The target was an XRE-family HTH domain DNA-binding transcriptional regulator, or a domain of it: MKWTLEALRIAAGMTQEELASEFGVSTNTLAKLENDSSNIGMIMLKKYMFKFHVGFDDIFLGKKYENFVF

The starting antibody Fv, numbered sequentially along each chain, was: VH: QVQLQQSGPRLVRPSQTLSLTCAISGDSITSEFTYWSWIRQSPSRGLEWLGRTYYLDSFSNDYAVSVKSRITVNPDTSRNQFTLQLNSVTPEDTALYYCARGFYGGVNLGDKGEYYWGQGTLVTVSS VL: QSALTQPASVSGSPGQSITISCTGTSSLFRNMRFVNWYQQHPDKAPKVLLYEVRKRQSGVSSRFSGSKSGNTASLTISGLQAEDQADYHCSSNVPGRPVVFGGGTKLTVL

Predicted structure:
């Protein structure tokens, strides 16, 4: 099962504001990444992987609603 | 060869701050894919992960829920070391404290990916 | 209570194989990917044997192997030797949550 960026944050009990502050980005930037992560940069991707201790193959990268396609 | 050398007081009074230092040789505290952690061990609780610091484009910290309100891990790049500060200690904080070098395990680091633990520091919290 | 359960003790004779389990107590551990195994001799710091379920640390004998099925990870020691007598710990995390250790297993070589 792959995890969306939003699901990882929610599982850790964090708000978008809290995580954005920790990652050094605006809340709007983090919200946009949660909605569409397909063009996530390498440093931001590493921040998610290290923070949440997940492998690359554990992360869903794409538009939020692509996760519902059969 | 990487070595982790611990230092700090071995006796701390209740309500004071426990402070330990882990000096790193043979590696850099800003090394890629590396976690710098504090772990403690006691007969009643076994091994207990306390927290870590790591560097990507800046330092980030993660802490165990049980100590989150009292713990700070401070990296120091100029001295190539990191410290543990645990505030408001009680006798339940008596334990053998370790610092450790670990890795984000999603990549193959070869010989650079070796885990190391400090020698351990027995800290007693008592009046 | 630890979120990772290990048997308190196991025993075996020289030359035998033994297995030590590490089971997550929550269904969230079904996706344990970053399971580490540690060996600890008396009065010594723990030493990493395996990481990421089955990858051996440099210098660790191939007698040590790891596996996972569901929410249970296993350490297998084949060709048991007297120096294998030690405490064995596992650690892991649920994605997004802090690292936890199992309670430890005392291995006795008879």
């Amino acid at each position: 099962m792959k995890w969306t960026l939003e699901a990882l944050r929610i599982a850790a009990g964090m708000t978008q504001e809290e995580l954005a502050s920790e990652f050094g980005v605006s809340t709007n930037t983090l919200a946009k990444l949660e909605n569409d992560s397909s063009n996530i940069g390498m440093i931001m991707l590493k921040k998610y992987m290290f923070k949440f201790h997940v492998g690359f193959d554990d992360i869903f990268l794409g538009k939020k609603y692509e996760n519902f396609v059969f | 060869q990487v070595q982790l050398q611990q230092s700090g007081p071995r006796l701390v009074r209740p309500s004071q701050t426990l402070s330990l230092t882990c000096a790193i040789s043979g590696d850099s505290i800003t090394s890629e894919f590396t976690y710098w952690s504090w772990i403690r061990q006691s007969p009643s609780r076994g091994l207990e992960w306390l927290g870590r610091t790591y560097y990507l484009d800046s330092f980030s910290n993660d802490y165990a829920v049980s100590v989150k309100s009292r713990i700070t891990v401070n990296p120091d790049t100029s001295r190539n070391q990191f410290t543990l500060q645990l505030n408001s200690v009680t006798p339940e904080d008596t334990a053998l404290y370790y610092c450790a070098r670990g890795f984000y395990g999603g990549v193959n680091l070869g010989d650079k990916g070796e885990y190391y633990w400090g020698q351990g520091t027995l800290v007693t919290v008592s009046s | 209570q630890s979120a990772l359960t290990q048997p308190a003790s196991v025993s075996g004779s020289p030359g035998q194989s033994i297995t030590i389990s590490c089971t997550g107590t929550s269904s969230l551990f079904r996706n344990m990917r970053f399971v580490n195994w540690y060996q600890q001799h008396p009065d010594k710091a723990p030493k990493v044997l395996l990481y990421e379920v089955r990858k051996r640390q440099s210098g660790v004998s191939s007698r040590f192997s790891g596996s996972k099925s569901g929410n249970t990870a296993s350490l297998t020691i084949s060709g048991l030797q007297a120096e294998d007598q030690a405490d064995y710990h596992c650690s892991s995390n649920v994605p997004g949550r802090p690292v936890v250790f199992g309670g430890g297993t005392k291995l006795t070589v008879l």

All structures and binding changes described here were computational predictions, not observations.

The first trial, light-chain R33N, was predicted to leave the antibody far less able to bind. In CDR-L1, the arginine had formed a salt bridge with target D58, which a short, neutral asparagine could not replace, and the variant could not be placed reliably on the target. The starting design remained the reference, the running best against which each trial was judged.

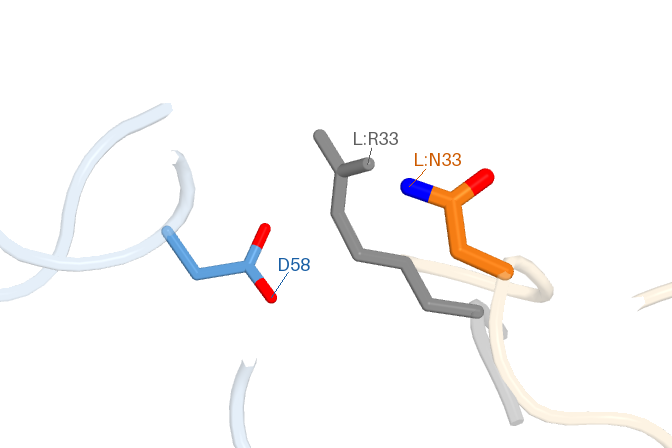
Light-chain R33N overlaid on the reference pose near target D58, with the old side chain gray, the new one orange and the target blue. In every panel, a dashed line is a polar contact in that particular model; the description keeps to bonds found in a majority of the models.

Heavy-chain D57A was evaluated next, and the computed call was neutral. This CDR-H2 aspartate had rested against target I43 and paired with target K47, whereas alanine only grazed K47. That salt bridge apparently contributed little, and the reference stood.

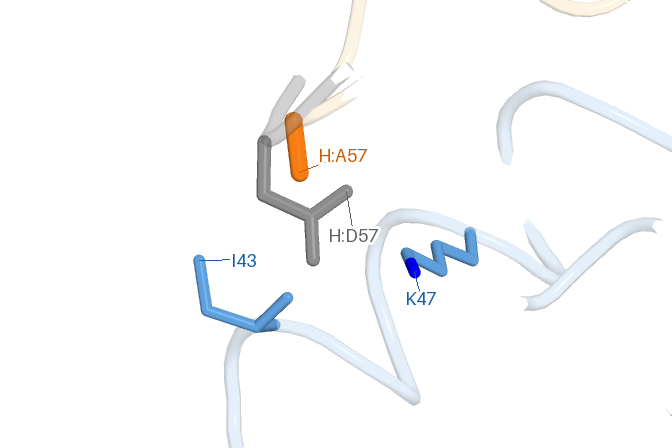
Heavy-chain D57A beside target I43 and K47.

With heavy-chain Y104K installed, the model gave an inferior binder. Lysine preserved this CDR-H3 position's contacts with target M49 and F50 and its hydrogen bond to the V54 backbone, but lost the packing against H53 and V54. A broad ring probably covered this surface better than a slender, charged chain.

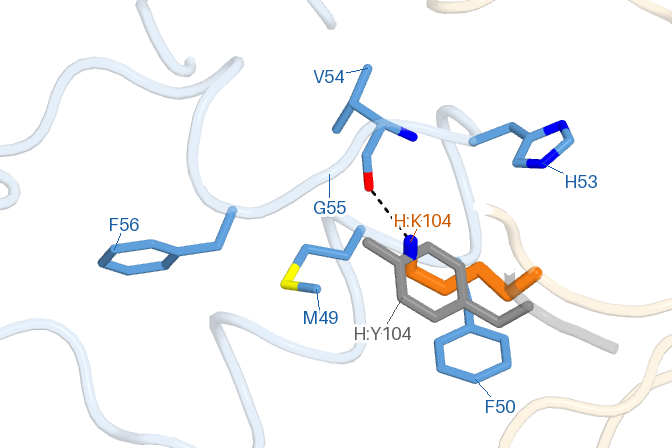
Heavy-chain Y104K among target M49, F50, H53 and V54.

Swapping in light-chain P95I yielded a much stronger predicted binder. The CDR-L3 proline had touched target W3 and V54; isoleucine kept W3 and reached L8, A11, A12 and F52. Fuller coverage of this hydrophobic patch likely outweighed the loss of target V54 contact, both here and at light-chain F34. This variant became the reference.

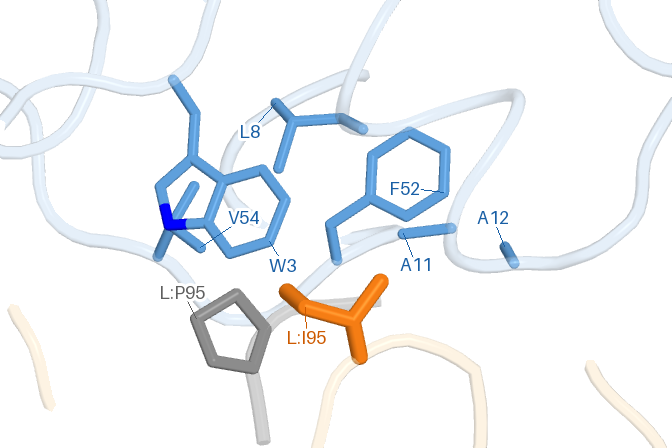
Light-chain P95I among target W3, L8, A11, A12, F52 and V54.

The heavy-chain G105P variant was expected to bind about as well as the reference and was not kept. In CDR-H3, a backbone hydrogen bond to target H53 gave way to proline packing. Heavy-chain Y35 and R52 gained contact with that histidine while heavy-chain Y104 and light-chain F34 lost it, perhaps an even exchange.

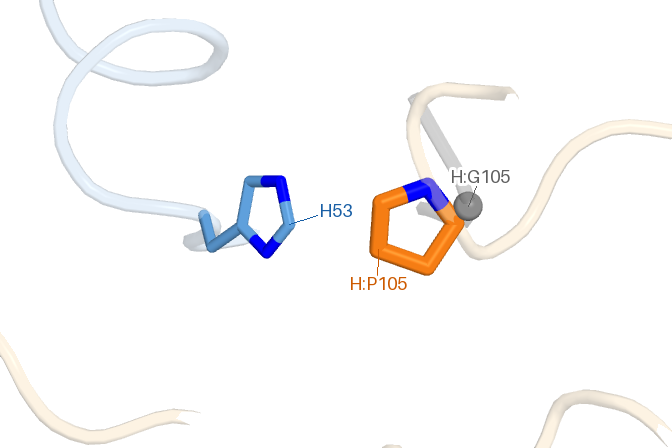
Heavy-chain G105P beside target H53.

For heavy-chain Y54E, the predicted effect on binding was strongly unfavorable. The CDR-H2 tyrosine had lain against target F50, and with glutamate no dependable bound arrangement emerged. A carboxylate was presumably a poor partner for that nonpolar ring.

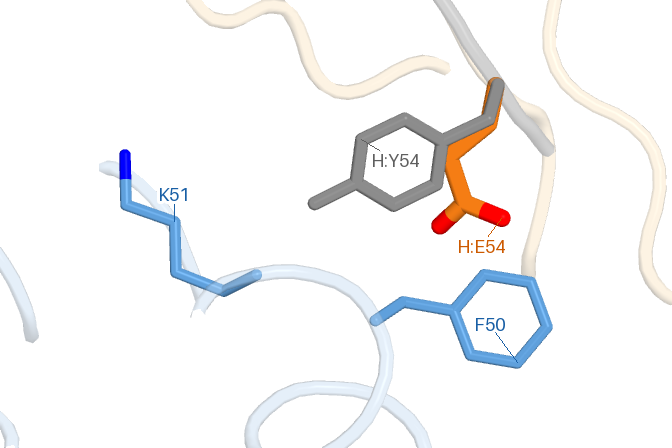
Heavy-chain Y54E overlaid on the reference pose near target F50 and K51.

With heavy-chain R52E in CDR-H2, the antibody was modelled as a far inferior binder. Arginine had donated a hydrogen bond to the backbone of target F50; glutamate, normally an acceptor, bonded to target H53 instead. Heavy-chain Y104 and G105 and light-chain F34 lost their H53 contacts, and gains elsewhere evidently did not compensate.

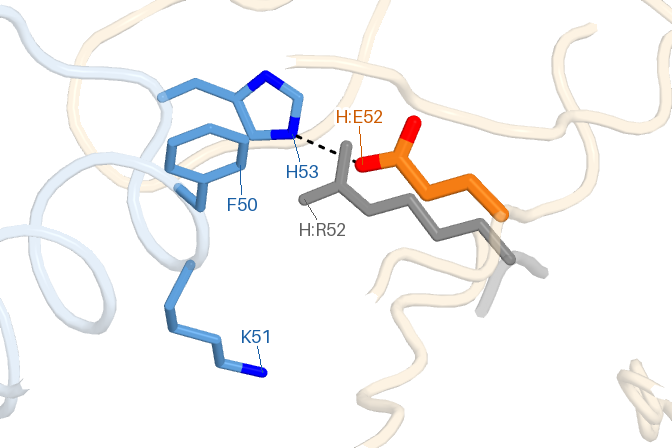
Heavy-chain R52E near target F50, K51 and H53.

Swapping in heavy-chain L56V left a roughly equal predicted binder, and the reference was retained. Valine maintained the CDR-H2 leucine's contacts with target K46, K47 and F50 and added I43, suggesting that a smaller hydrophobic side chain sufficed.

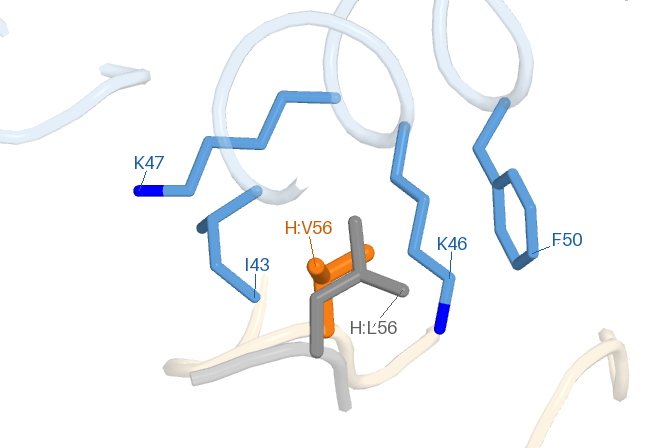
Heavy-chain L56V among target I43, K46, K47 and F50.

Heavy-chain F103N+Y104D + light-chain N93K was predicted to leave the antibody much less able to bind. Heavy-chain N103 lost a faint contact with target H53, and heavy-chain D104 abandoned target M49, F50 and V54 for a hydrogen bond to H53. Light-chain K93 also bonded to that histidine, and the pose moved. Losing the tyrosine was a plausible cause, given heavy-chain Y104K, but the mutations were not separated.

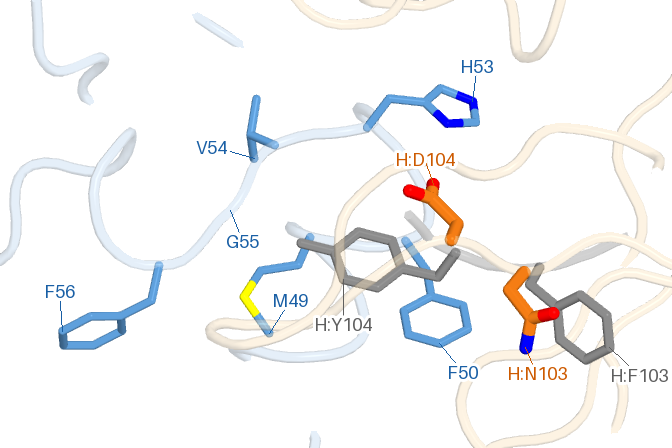
Heavy-chain F103N+Y104D near target M49, F50, H53 and V54.

Heavy-chain L56F + light-chain R33H+F34R drew a strongly unfavorable prediction. The new phenylalanine kept leucine's contacts and added target I43, and light-chain R34 still met target H53. However, light-chain H33 lost the salt bridge to target D58, and heavy-chain R52 lost its bond to the target F50 backbone. Either loss could have mattered.

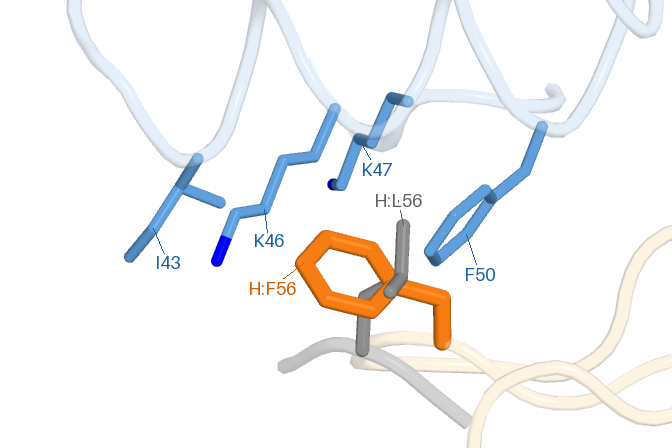
Heavy-chain L56F among target I43, K46, K47 and F50.

With heavy-chain G106D + light-chain R33Y+I95A installed, the computed result was an inferior binder. The CDR-H3 aspartate only skimmed target G55 and F56, tyrosine could not form the salt bridge to target D58, and alanine withdrew from the hydrophobic patch, just brushing target A11. Both light-chain mutations removed interactions that had seemed valuable, though their shares of the decline were unknown.

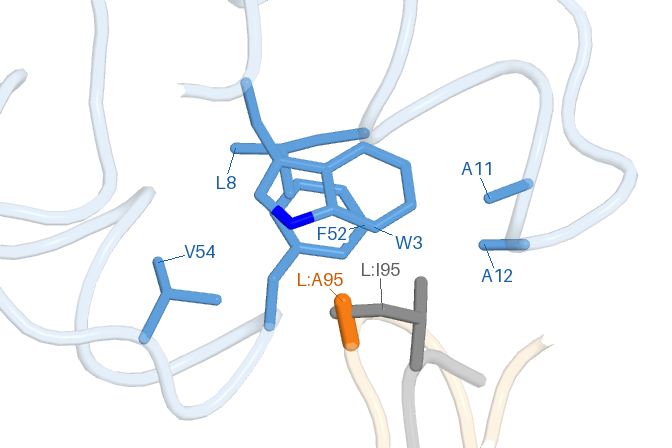
Light-chain I95A among target W3, L8, A11, A12 and F52.

Introducing heavy-chain G105L left predicted binding about the same, and the reference unchanged. Leucine gave up the backbone hydrogen bond to target H53 and made only glancing contact there. As with proline, that bond appeared dispensable.

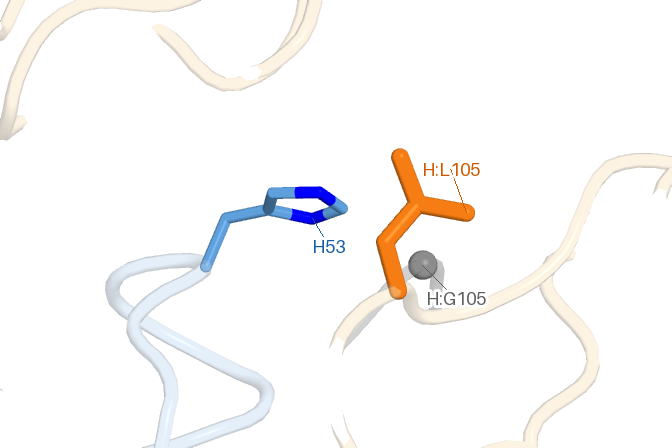
Heavy-chain G105L beside target H53.

The heavy-chain Y54A+F103L+G105R variant was expected to bind far less well. Alanine still touched target F50, leucine had no lasting target contact, and arginine made a backbone-to-backbone hydrogen bond with target F56. The antibody repositioned, separating heavy-chain F33 and Y35 from target F50. Disruption of this aromatic cluster was a likely explanation, although no mutation was isolated.

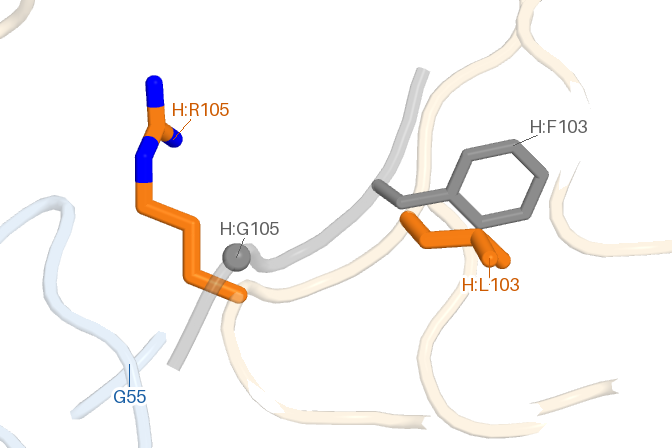
Heavy-chain F103L+G105R near target G55, with the reference overlaid on the new pose.

For heavy-chain L56D, the computed call was unfavorable. Aspartate gained a salt bridge with target K47 and still touched F50, but no longer lay along K46 and K47, while heavy-chain R52 lost its bond to the target F50 backbone. Lysines have long hydrocarbon stems, and covering them, as leucine and valine did, seemed more useful here than pairing charges.

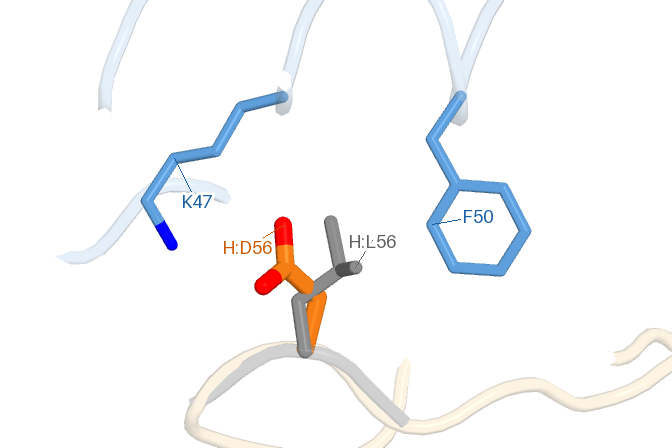
Heavy-chain L56D near target K47 and F50, with the reference overlaid on the new pose.

With heavy-chain S60Y + light-chain F34G+N93F installed, the model gave a superior binder. The CDR-H2 serine had scarcely reached target E22, whereas tyrosine settled against target F23 and K47 and hydrogen-bonded to K47. In the light chain, G34 largely released target H53 while F93 supplied a ring against it. Added aromatic packing may have explained the gain, but credit belonged to the set, which was carried into the new reference.

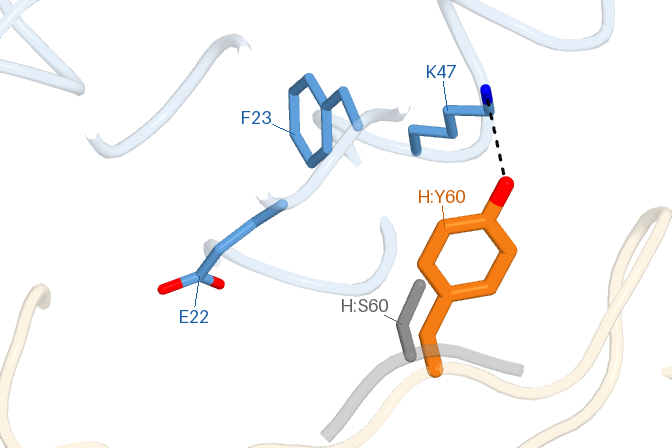
Heavy-chain S60Y near target E22, F23 and K47.

Swapping in heavy-chain F33Y produced a comparable predicted binder and was not adopted. Either ring in CDR-H1 leaned on target F50, and the added hydroxyl found no evident partner.

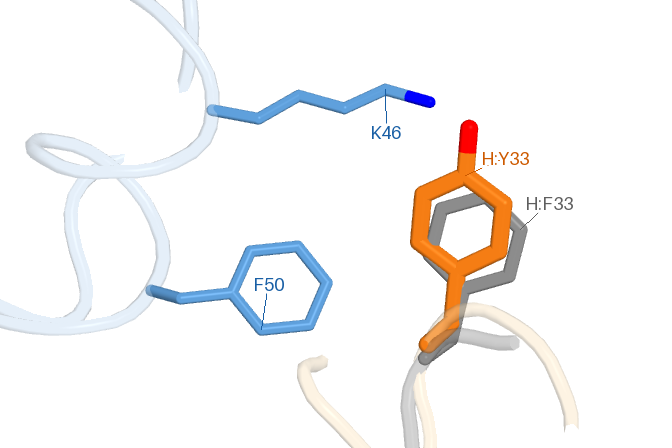
Heavy-chain F33Y beside target K46 and F50.

Heavy-chain Y54L was predicted to leave the antibody far less able to bind. Leucine still contacted target F50, but the pose changed, and heavy-chain F33 and Y35 lost their hold on it. New contacts with target K46 and I43 did not rescue the variant. Hydrophobicity alone seemed insufficient; the flat ring probably helped set the antibody's orientation.

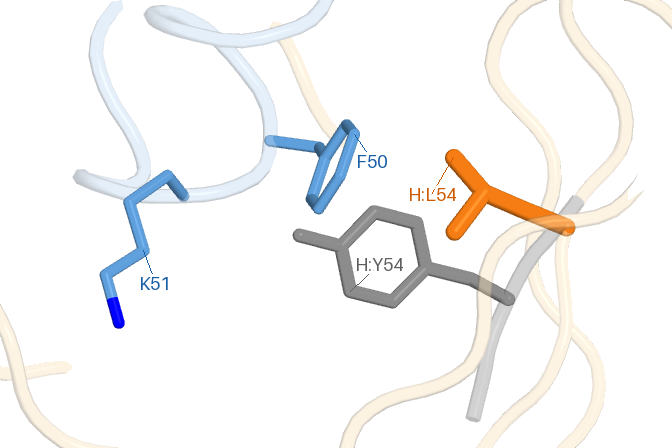
Heavy-chain Y54L beside target F50 and K51.

Heavy-chain Y35I + light-chain G34S+I95V received a strongly unfavorable prediction. The CDR-H1 isoleucine touched target F50 but lacked tyrosine's hydrogen bond to its backbone, and serine made no stable target contact. Valine met target W3 and V54, as the original proline had, giving up A11, A12 and F52. The pose shifted, and the individual effects could not be disentangled.

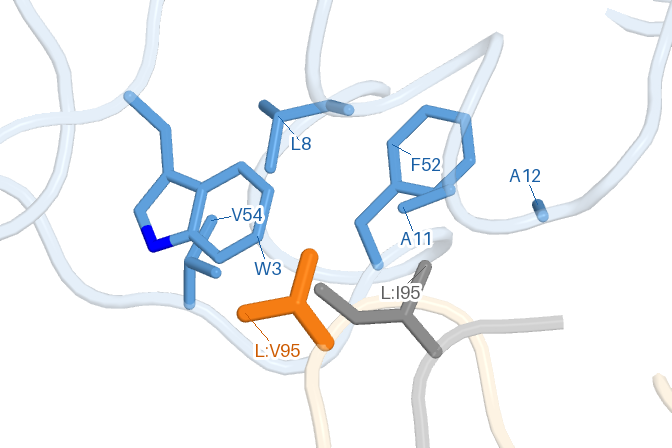
Light-chain I95V among target W3, A11, A12, F52 and V54.

The best design, predicted to bind far better than the start, carried heavy-chain S60Y + light-chain F34G+N93F+P95I: VH: QVQLQQSGPRLVRPSQTLSLTCAISGDSITSEFTYWSWIRQSPSRGLEWLGRTYYLDSFYNDYAVSVKSRITVNPDTSRNQFTLQLNSVTPEDTALYYCARGFYGGVNLGDKGEYYWGQGTLVTVSS VL: QSALTQPASVSGSPGQSITISCTGTSSLFRNMRGVNWYQQHPDKAPKVLLYEVRKRQSGVSSRFSGSKSGNTASLTISGLQAEDQADYHCSSFVIGRPVVFGGGTKLTVL

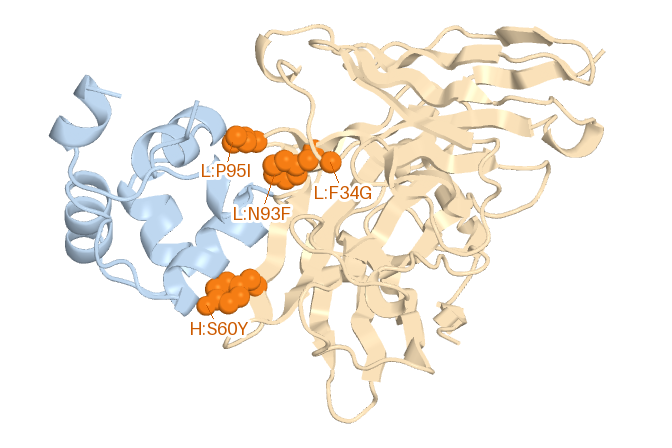
The final complex, with the target pale blue, the antibody pale orange and the mutated side chains as orange spheres.

The predictions favored a sizeable hydrophobic side chain, here isoleucine, at light-chain 95 to cover target W3, A11, A12 and F52. Around target F50, they favored heavy-chain tyrosines at 54, 104 and probably 35, arginine at 52 to bond with the target backbone, and leucine or valine at 56. They also favored light-chain R33 opposite target D58. Heavy-chain Y60 with light-chain G34 and F93 was supported only as a group.

Heavy-chain 33, 57 and 105 tolerated the single mutations tried. The predictions argued against charged replacements at heavy-chain 54, 56 or 104, removing the ring at heavy-chain 54, shrinking light-chain 95, and surrendering heavy-chain R52 or light-chain R33.